Researcher: Which surface of the target does the binder cover?

Modeller: It covers a glycine-containing loop and the neighbouring helices of 5-carboxymethyl-2-oxo-hex-3-ene-1,7-dioate decarboxylase from Eubacteriales. The complexes and binding outcomes here are all computed, not measured.

Researcher: The target sequence is: MKEESFEISMLIKEIYSDTMAVVSKSLKGSGLTNQQIMVIKLIAHNKKVNISQLCNEMSLAKGTVSGIVSRMEKAGYVKKIKDEHDNRNTYVTFSDKGIEFAKEFRKEINSSFDKVFENFTYDEIKEIKNSLIKLRDGIKETK

The starting antibody Fv is: VH: EVTLKESGPALVKPTQTLTLTCTFSGFSFSTSIVAVGWIRQPPGKALEWLANILSKGATFYNPSLKNRLTISKDTSKNQVVLTMTNMDPVDTATYYCARVENGALAVWGQGTMVTVSS VL: DIQMTQSPSSLSASVGDRVTITCLASEDIGNELAWYQQKPGKAPKLLIYAASTLESGVPSRFSGSGSGTDYTLTISSLQPEDFATYYCQQLDFYTYTFGGGTKVEIK

A model of the two together, with the target as the first chain:
Amino acid sequence: MKEESFEISMLIKEIYSDTMAVVSKSLKGSGLTNQQIMVIKLIAHNKKVNISQLCNEMSLAKGTVSGIVSRMEKAGYVKKIKDEHDNRNTYVTFSDKGIEFAKEFRKEINSSFDKVFENFTYDEIKEIKNSLIKLRDGIKETK
Amino acid sequence: EVTLKESGPALVKPTQTLTLTCTFSGFSFSTSIVAVGWIRQPPGKALEWLANILSKGATFYNPSLKNRLTISKDTSKNQVVLTMTNMDPVDTATYYCARVENGALAVWGQGTMVTVSS
Amino acid sequence: DIQMTQSPSSLSASVGDRVTITCLASEDIGNELAWYQQKPGKAPKLLIYAASTLESGVPSRFSGSGSGTDYTLTISSLQPEDFATYYCQQLDFYTYTFGGGTKVEIK
Repeated sequence: MKEESFEISMLIKEIYSDTMAVVSKSLKGSGLTNQQIMVIKLIAHNKKVNISQLCNEMSLAKGTVSGIVSRMEKAGYVKKIKDEHDNRNTYVTFSDKGIEFAKEFRKEINSSFDKVFENFTYDEIKEIKNSLIKLRDGIKETK
Repeated sequence: EVTLKESGPALVKPTQTLTLTCTFSGFSFSTSIVAVGWIRQPPGKALEWLANILSKGATFYNPSLKNRLTISKDTSKNQVVLTMTNMDPVDTATYYCARVENGALAVWGQGTMVTVSS
Repeated sequence: DIQMTQSPSSLSASVGDRVTITCLASEDIGNELAWYQQKPGKAPKLLIYAASTLESGVPSRFSGSGSGTDYTLTISSLQPEDFATYYCQQLDFYTYTFGGGTKVEIK
């Protein structure tokens, strides 16, 4: 039992590292910098983000993030929205072009993982997914 | 191995339209998100970016030249095509295509010299 | 558009010297900068991207540093094959701009 728990922990680290490598390879050729890709990922995850959240997630100064966002807005990927009630809050969301681009990223990532799993049966994939959900929920219970 | 090669006329007369083709291998626009760009360099001068195209069709142009430039792709031929209208002797340069990786111009073609002269 | 000011425009150095080339951006570019080497009659070659990340196959004597608007390419011990012109480039995909170049000559 204790040896199995340690092995599971090490497998999670290996699988995470390997899946991050797949994602990184999928996005390498996109033409965007890693920072620009991170902005897209954060908007896709949160629907919209404020500048403070971007600064925290990216570990960058406000002026730097504002510059990146402004240049992405000029390129037509994102748009800035001012909070009506607090001028200090500027939100960033996708433009129509940005939505289409984010969908292409998601398709590319999904295609890469489809290749990783192509030697698995549908039942095997479902079994893996159900086991991972059970592990995730079990970890949440120990909070 | 990723390679790119530029082809097109070596000589163009003023006012004519230049068409350059970038033929590449080692990657495909049909199977991945990739980007290809065009850059030029007048003799003895600095590099100047012209345009980028993504495999899914998005295009970006140098703002100072955008009214003269069109970039397109032919996915089945592994080609990117640059068209530049109203050529002038100041457009005499070596023209390069390059694959974009991590935002940078990671792999370059050997370049093709284009002279604009009567 | 972001202006890239590169200095010096040329320099002369001996084999073994430490060489430093600077690039100033007109605004904070957040380490979104690349360095290229170009030898006469050849296409440019990518050396460094993201300000400090060495491209595969580039010798470790090349390094990049800096942040904000100020960036530096360093060659720790100049070799004869390093005679070339060096360019910086900011990496905004829609507005790529290059520095004017720095010609490095061997004494």

Modeller: Numbering runs sequentially along each chain. H: and L: mark the antibody's heavy and light chains, and target residues have no prefix. Each step is compared with the baseline, the best design so far.

Researcher: H:K56 rests against E104. After H:K56F, is the binder predicted to attach better?

Modeller: Yes, it attaches better in the prediction, and this becomes the baseline. The ring keeps E104 and adds F101, probably gaining from aromatic packing.

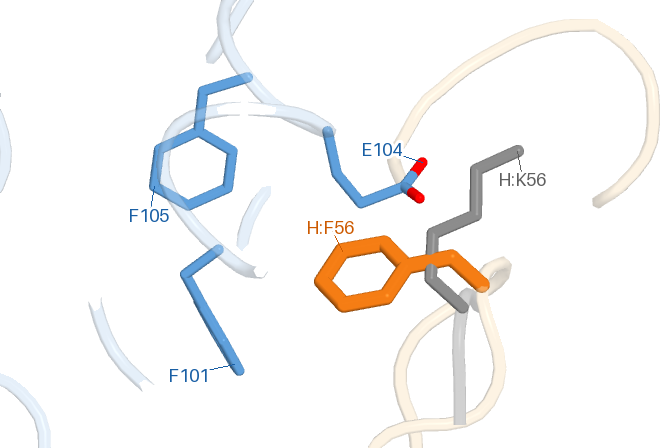
H:K56F near F101, E104 and F105, with the old side chain gray, the new one orange and target residues blue. Each close-up shows one of several predicted models, with close polar atoms joined by dashes; some don't hold up in repeat predictions, and the text doesn't count them.

Researcher: The backbone of L:G30 hydrogen-bonds to Q35. Is L:G30N predicted to bind more strongly?

Modeller: No, predicted binding is weaker. Asparagine bonds to Q35 and touches T64, but L:E32 loses its Q35 bond and L:D28 its packing against T64. It may be competing with its neighbours.

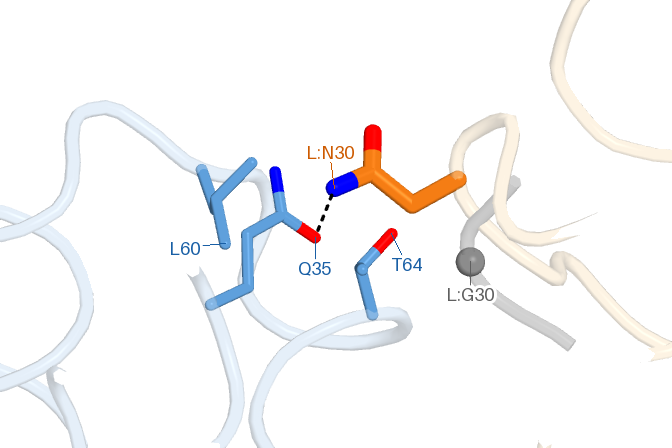
L:G30N beside Q35, L60 and T64.

Researcher: H:S32 only grazes E108. How would H:S32I affect the interaction?

Modeller: It likely wouldn't alter predicted binding, so serine stays. Isoleucine also just brushes E108, which suggests a peripheral position.

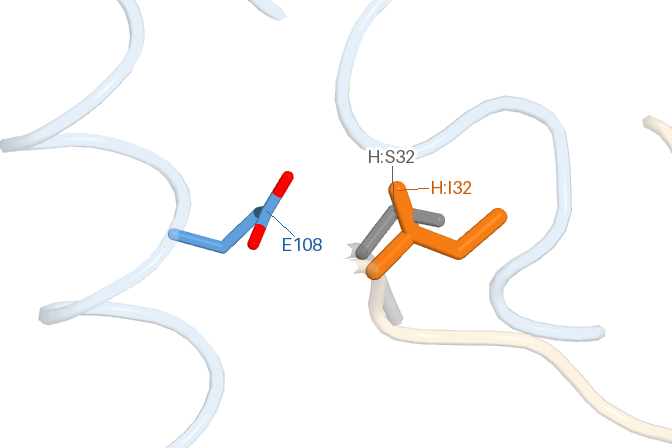
H:S32I beside E108.

Researcher: H:L54 leans on F101. Does the modelled binder attach better after H:L54G?

Modeller: No, it is expected to attach less well. Glycine merely skims S30, while H:I33 trades E104 and F105 for G29. Removing leucine probably loosens this hydrophobic cluster.

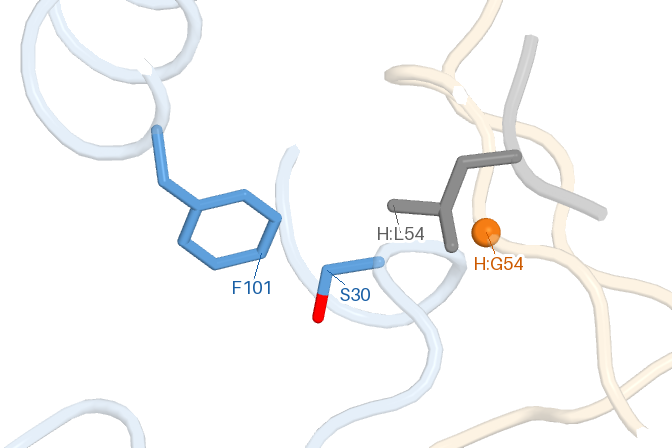
H:L54G with S30 and F101.

Researcher: H:G103 lightly contacts G31, L32 and T33. Is stronger binding predicted for H:G103Y?

Modeller: No, it appears weaker in the model. Tyrosine reaches K28, T33 and N34 and makes a backbone bond with K28, but H:E101 loses its salt bridge to that lysine. Accommodating the ring may cost more than it returns.

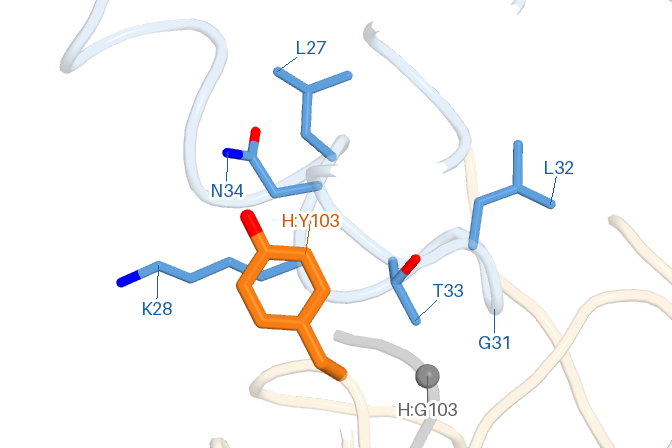
H:G103Y near K28, G31, L32, T33 and N34.

Researcher: H:F56 lies against F101 and E104. What would H:F56H do to the interaction?

Modeller: It would weaken it, by prediction. Histidine touches the same pair, and L:Y94 gains K74, so the contacts alone don't explain this. A smaller, more polar ring may suit F101 less.

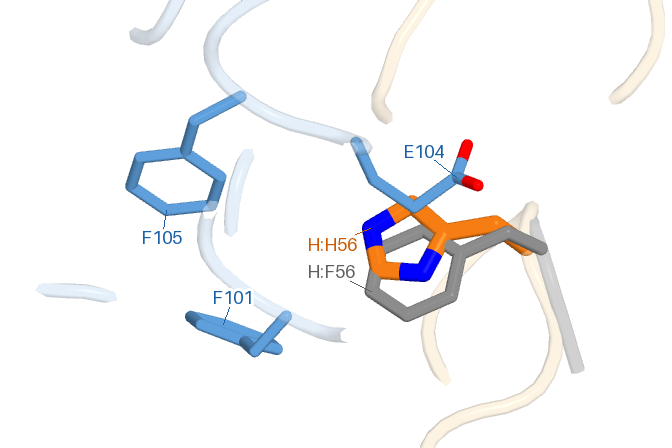
H:F56H with F101, E104 and F105.

Researcher: L:E32 hydrogen-bonds to T33, Q35 and Q36. Is attachment expected to improve after L:E32I?

Modeller: No, it is expected to worsen. Isoleucine touches only T33, while L:G30 loses its Q35 bond and L:L91 its T33 contact. This polar patch seems to need a hydrogen-bonding partner.

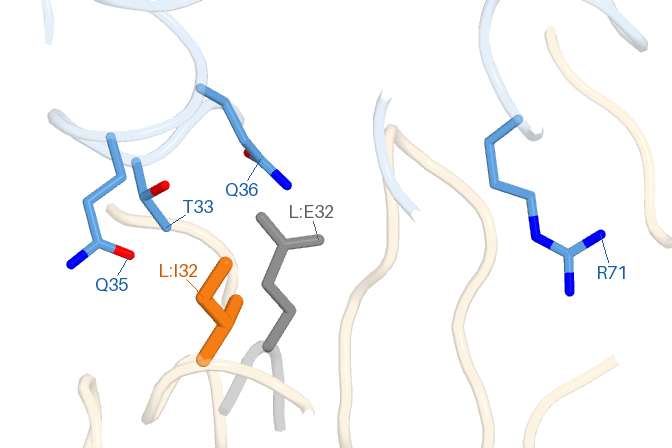
L:E32I near T33, Q35, Q36 and R71.

Researcher: Back at L:G30, with its backbone bond to Q35, is L:G30A predicted to bind more strongly?

Modeller: No, predicted binding is comparable, and glycine stays. Alanine keeps the bond and touches I68. A methyl apparently fits where asparagine disturbs its neighbours.

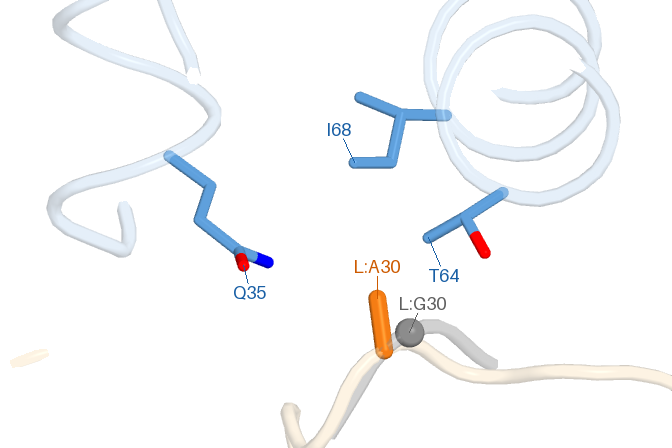
L:G30A with Q35, T64 and I68.

Researcher: H:A35 shares a backbone bond with G29, and H:L54 contacts F101. How would H:A35D+H:L54F affect binding?

Modeller: It would weaken it greatly in the model. Aspartate keeps the bond and adds G31, and phenylalanine meets L32 and F101, but light-chain packing against T64 and Q36 is lost. A buried charge or a crowding ring could be responsible; neither change is isolated.

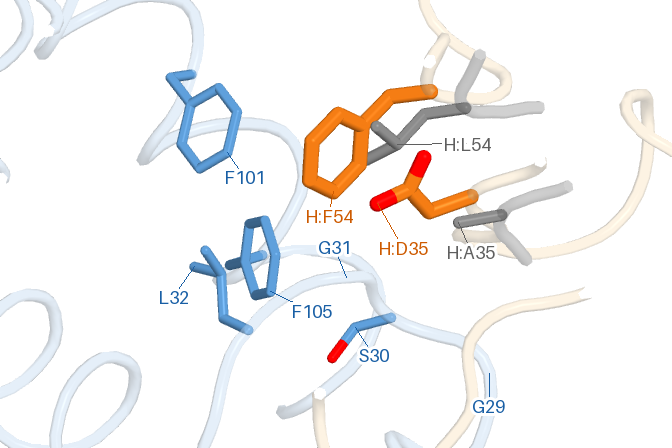
H:A35D+H:L54F around G29, G31, L32 and F101.

Researcher: H:L54 touches F101, while L:Y94 has no consistent partner in this baseline. Does H:L54T+L:Y94Q attach better in the prediction?

Modeller: No, it is predicted to attach less well. Glutamine reaches K74 and A75, but threonine scarcely meets S30 and F101. Reduced packing against F101 may contribute, though either change could matter.

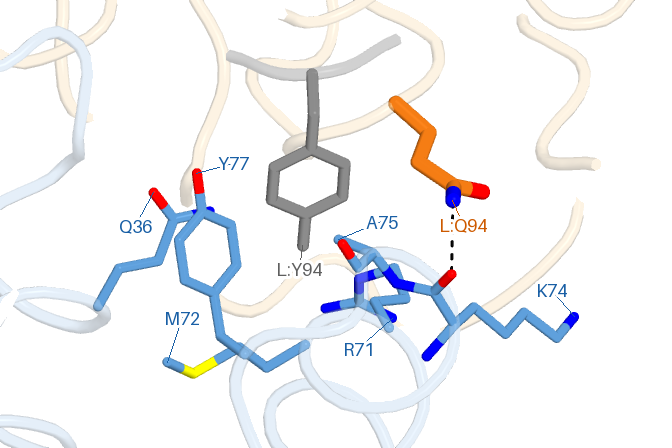
L:Y94Q near R71, K74, A75 and Y77.

Researcher: L:E32 bonds to T33, Q35 and Q36, and L:F93 has no lasting contact here. Is L:E32R+L:F93L predicted to bind more strongly?

Modeller: No, computed binding is far weaker. Leucine touches G31. Arginine contacts T33 and I68 and bonds to Q35, but brings positive charge near R71. Repulsion is plausible, although the pair leaves the cause uncertain.

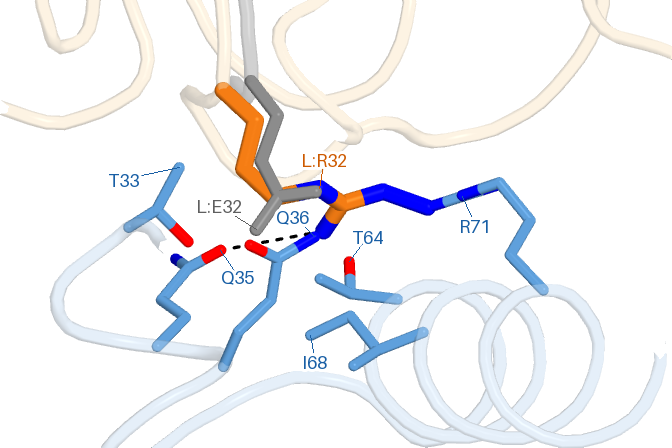
L:E32R near T33, Q35, Q36, I68 and R71.

Researcher: H:I33 sits against S30, E104, F105 and E108, and H:L54 against F101. What would H:I33K+H:L54N do?

Modeller: Predicted binding likely wouldn't shift, so the baseline stands. Both new side chains make only glancing contacts, but H:S55 gains hydrogen bonds to the S30 backbone, perhaps offsetting the lost packing.

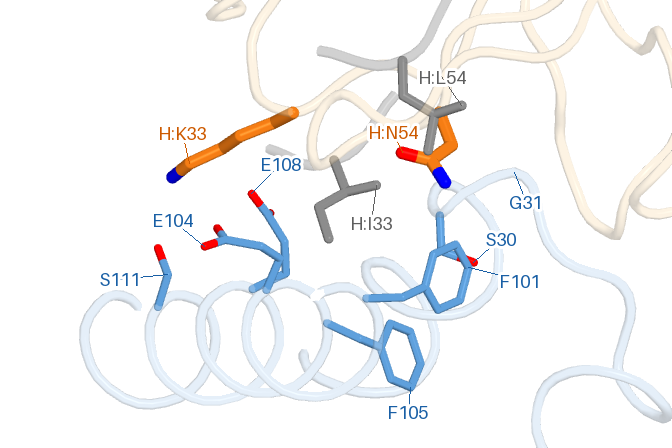
H:I33K+H:L54N around S30, G31, F101, E108 and S111.

Researcher: H:V100 rests on G31. After H:V100P, does the modelled binder attach better?

Modeller: Yes, it is predicted to, and the change joins H:K56F in the baseline. Proline keeps G31, and H:V34 gains G29. Its restricted backbone may steady the antibody loop in a suitable shape.

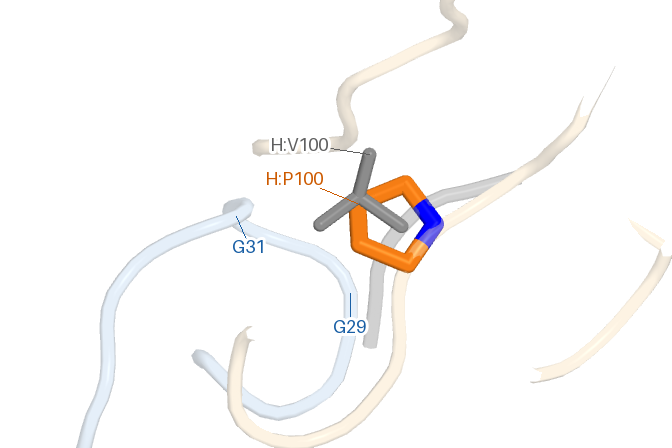
H:V100P beside G29 and G31.

Researcher: L:F93 now nestles among L32, M72, A75, Y77 and F101. Is stronger binding expected from L:F93M?

Modeller: No, it appears comparable in the model, so phenylalanine stays. Methionine exchanges F101 for Q36 and keeps the rest, suggesting that a flexible hydrophobic chain can fill much the same space.

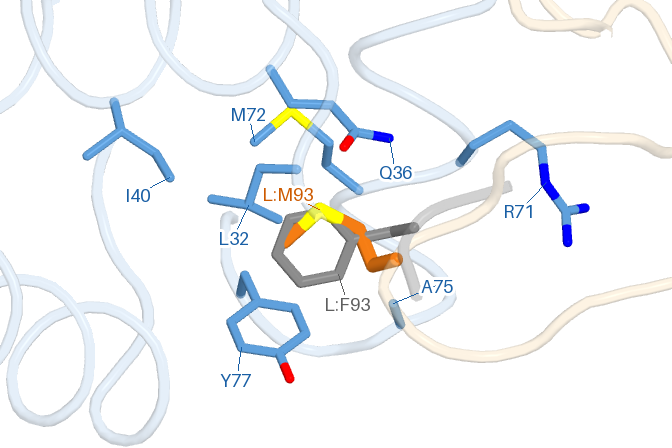
L:F93M among L32, Q36, M72, A75 and Y77.

Researcher: H:L54 still contacts F101. How would H:L54Y affect the interaction?

Modeller: It would weaken it, according to the prediction. Tyrosine keeps F101 and bonds to the S30 backbone, but H:V34 loses G29, H:P100 loses G31, and H:N102 loses its backbone bond with K28. The bulk may unsettle the fit along the target loop.

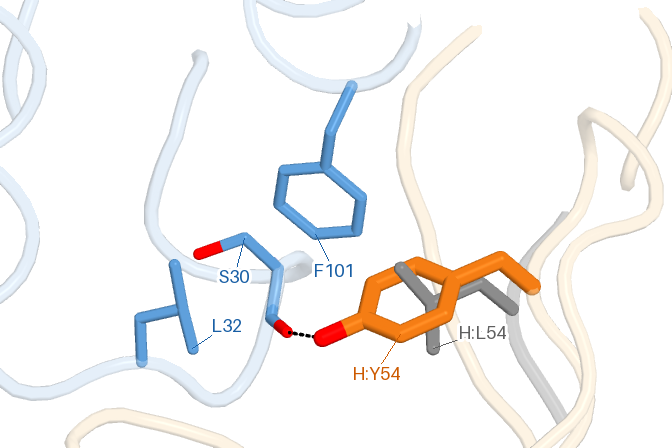
H:L54Y with S30, L32 and F101.

Researcher: H:I33 contacts S30, E104, F105 and E108, and L:L91 contacts T33. Is attachment predicted to improve after H:I33F+L:L91P?

Modeller: Yes, modelled attachment is better, and both changes enter the baseline. Phenylalanine keeps isoleucine's partners, adds L27, L32 and F101, and bonds to E108 through its backbone. Proline hardly reaches T33. Fuller hydrophobic packing is a plausible reason, but neither change can be credited alone.

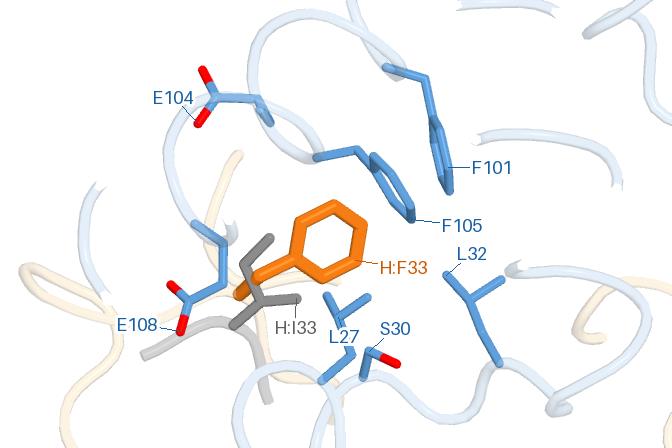
H:I33F among L27, S30, L32, F101, E104, F105 and E108.

Researcher: Which design is best overall?

Modeller: The one carrying H:I33F+H:K56F+H:V100P+L:L91P. It is predicted to bind far better than the start, with a confidently modelled interface. Its sequence is: VH: EVTLKESGPALVKPTQTLTLTCTFSGFSFSTSFVAVGWIRQPPGKALEWLANILSFGATFYNPSLKNRLTISKDTSKNQVVLTMTNMDPVDTATYYCARPENGALAVWGQGTMVTVSS VL: DIQMTQSPSSLSASVGDRVTITCLASEDIGNELAWYQQKPGKAPKLLIYAASTLESGVPSRFSGSGSGTDYTLTISSLQPEDFATYYCQQPDFYTYTFGGGTKVEIK

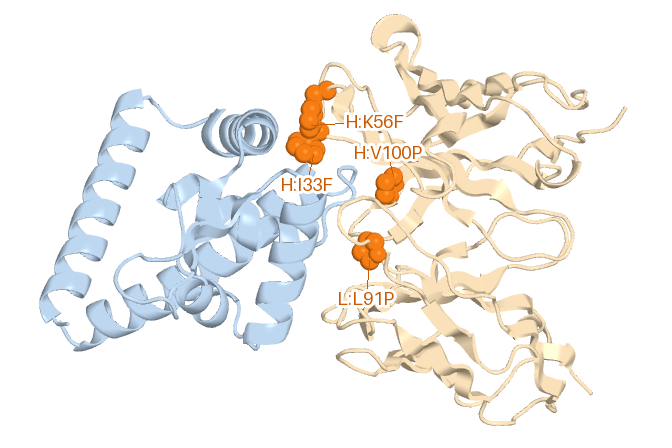
The final complex, with the target pale blue, the binder pale orange and side chains that differ from the start as orange spheres.

Researcher: What does this target want from a binder?

Modeller: The predictions favor hydrophobic side chains around F101: phenylalanine over lysine or histidine at H:56, leucine at H:54, and phenylalanine at H:33, at least alongside L:P91. Phenylalanine or methionine serves at L:93, near M72 and Y77. Along the target loop, they favor proline at H:100, with backbone bonds from H:A35 to G29 and from H:G103 to G31. The polar patch suits acidic partners, with L:E32 bonding to T33 and Q35, and L:E27 pairing with R71.

They disfavor glycine or tyrosine at H:54, tyrosine at H:103, asparagine at L:30 and isoleucine at L:32. The largest predicted losses come from pairs, so they warn, with less certainty about the cause, against aspartate at H:35 combined with a ring at H:54, and against positive charge near R71.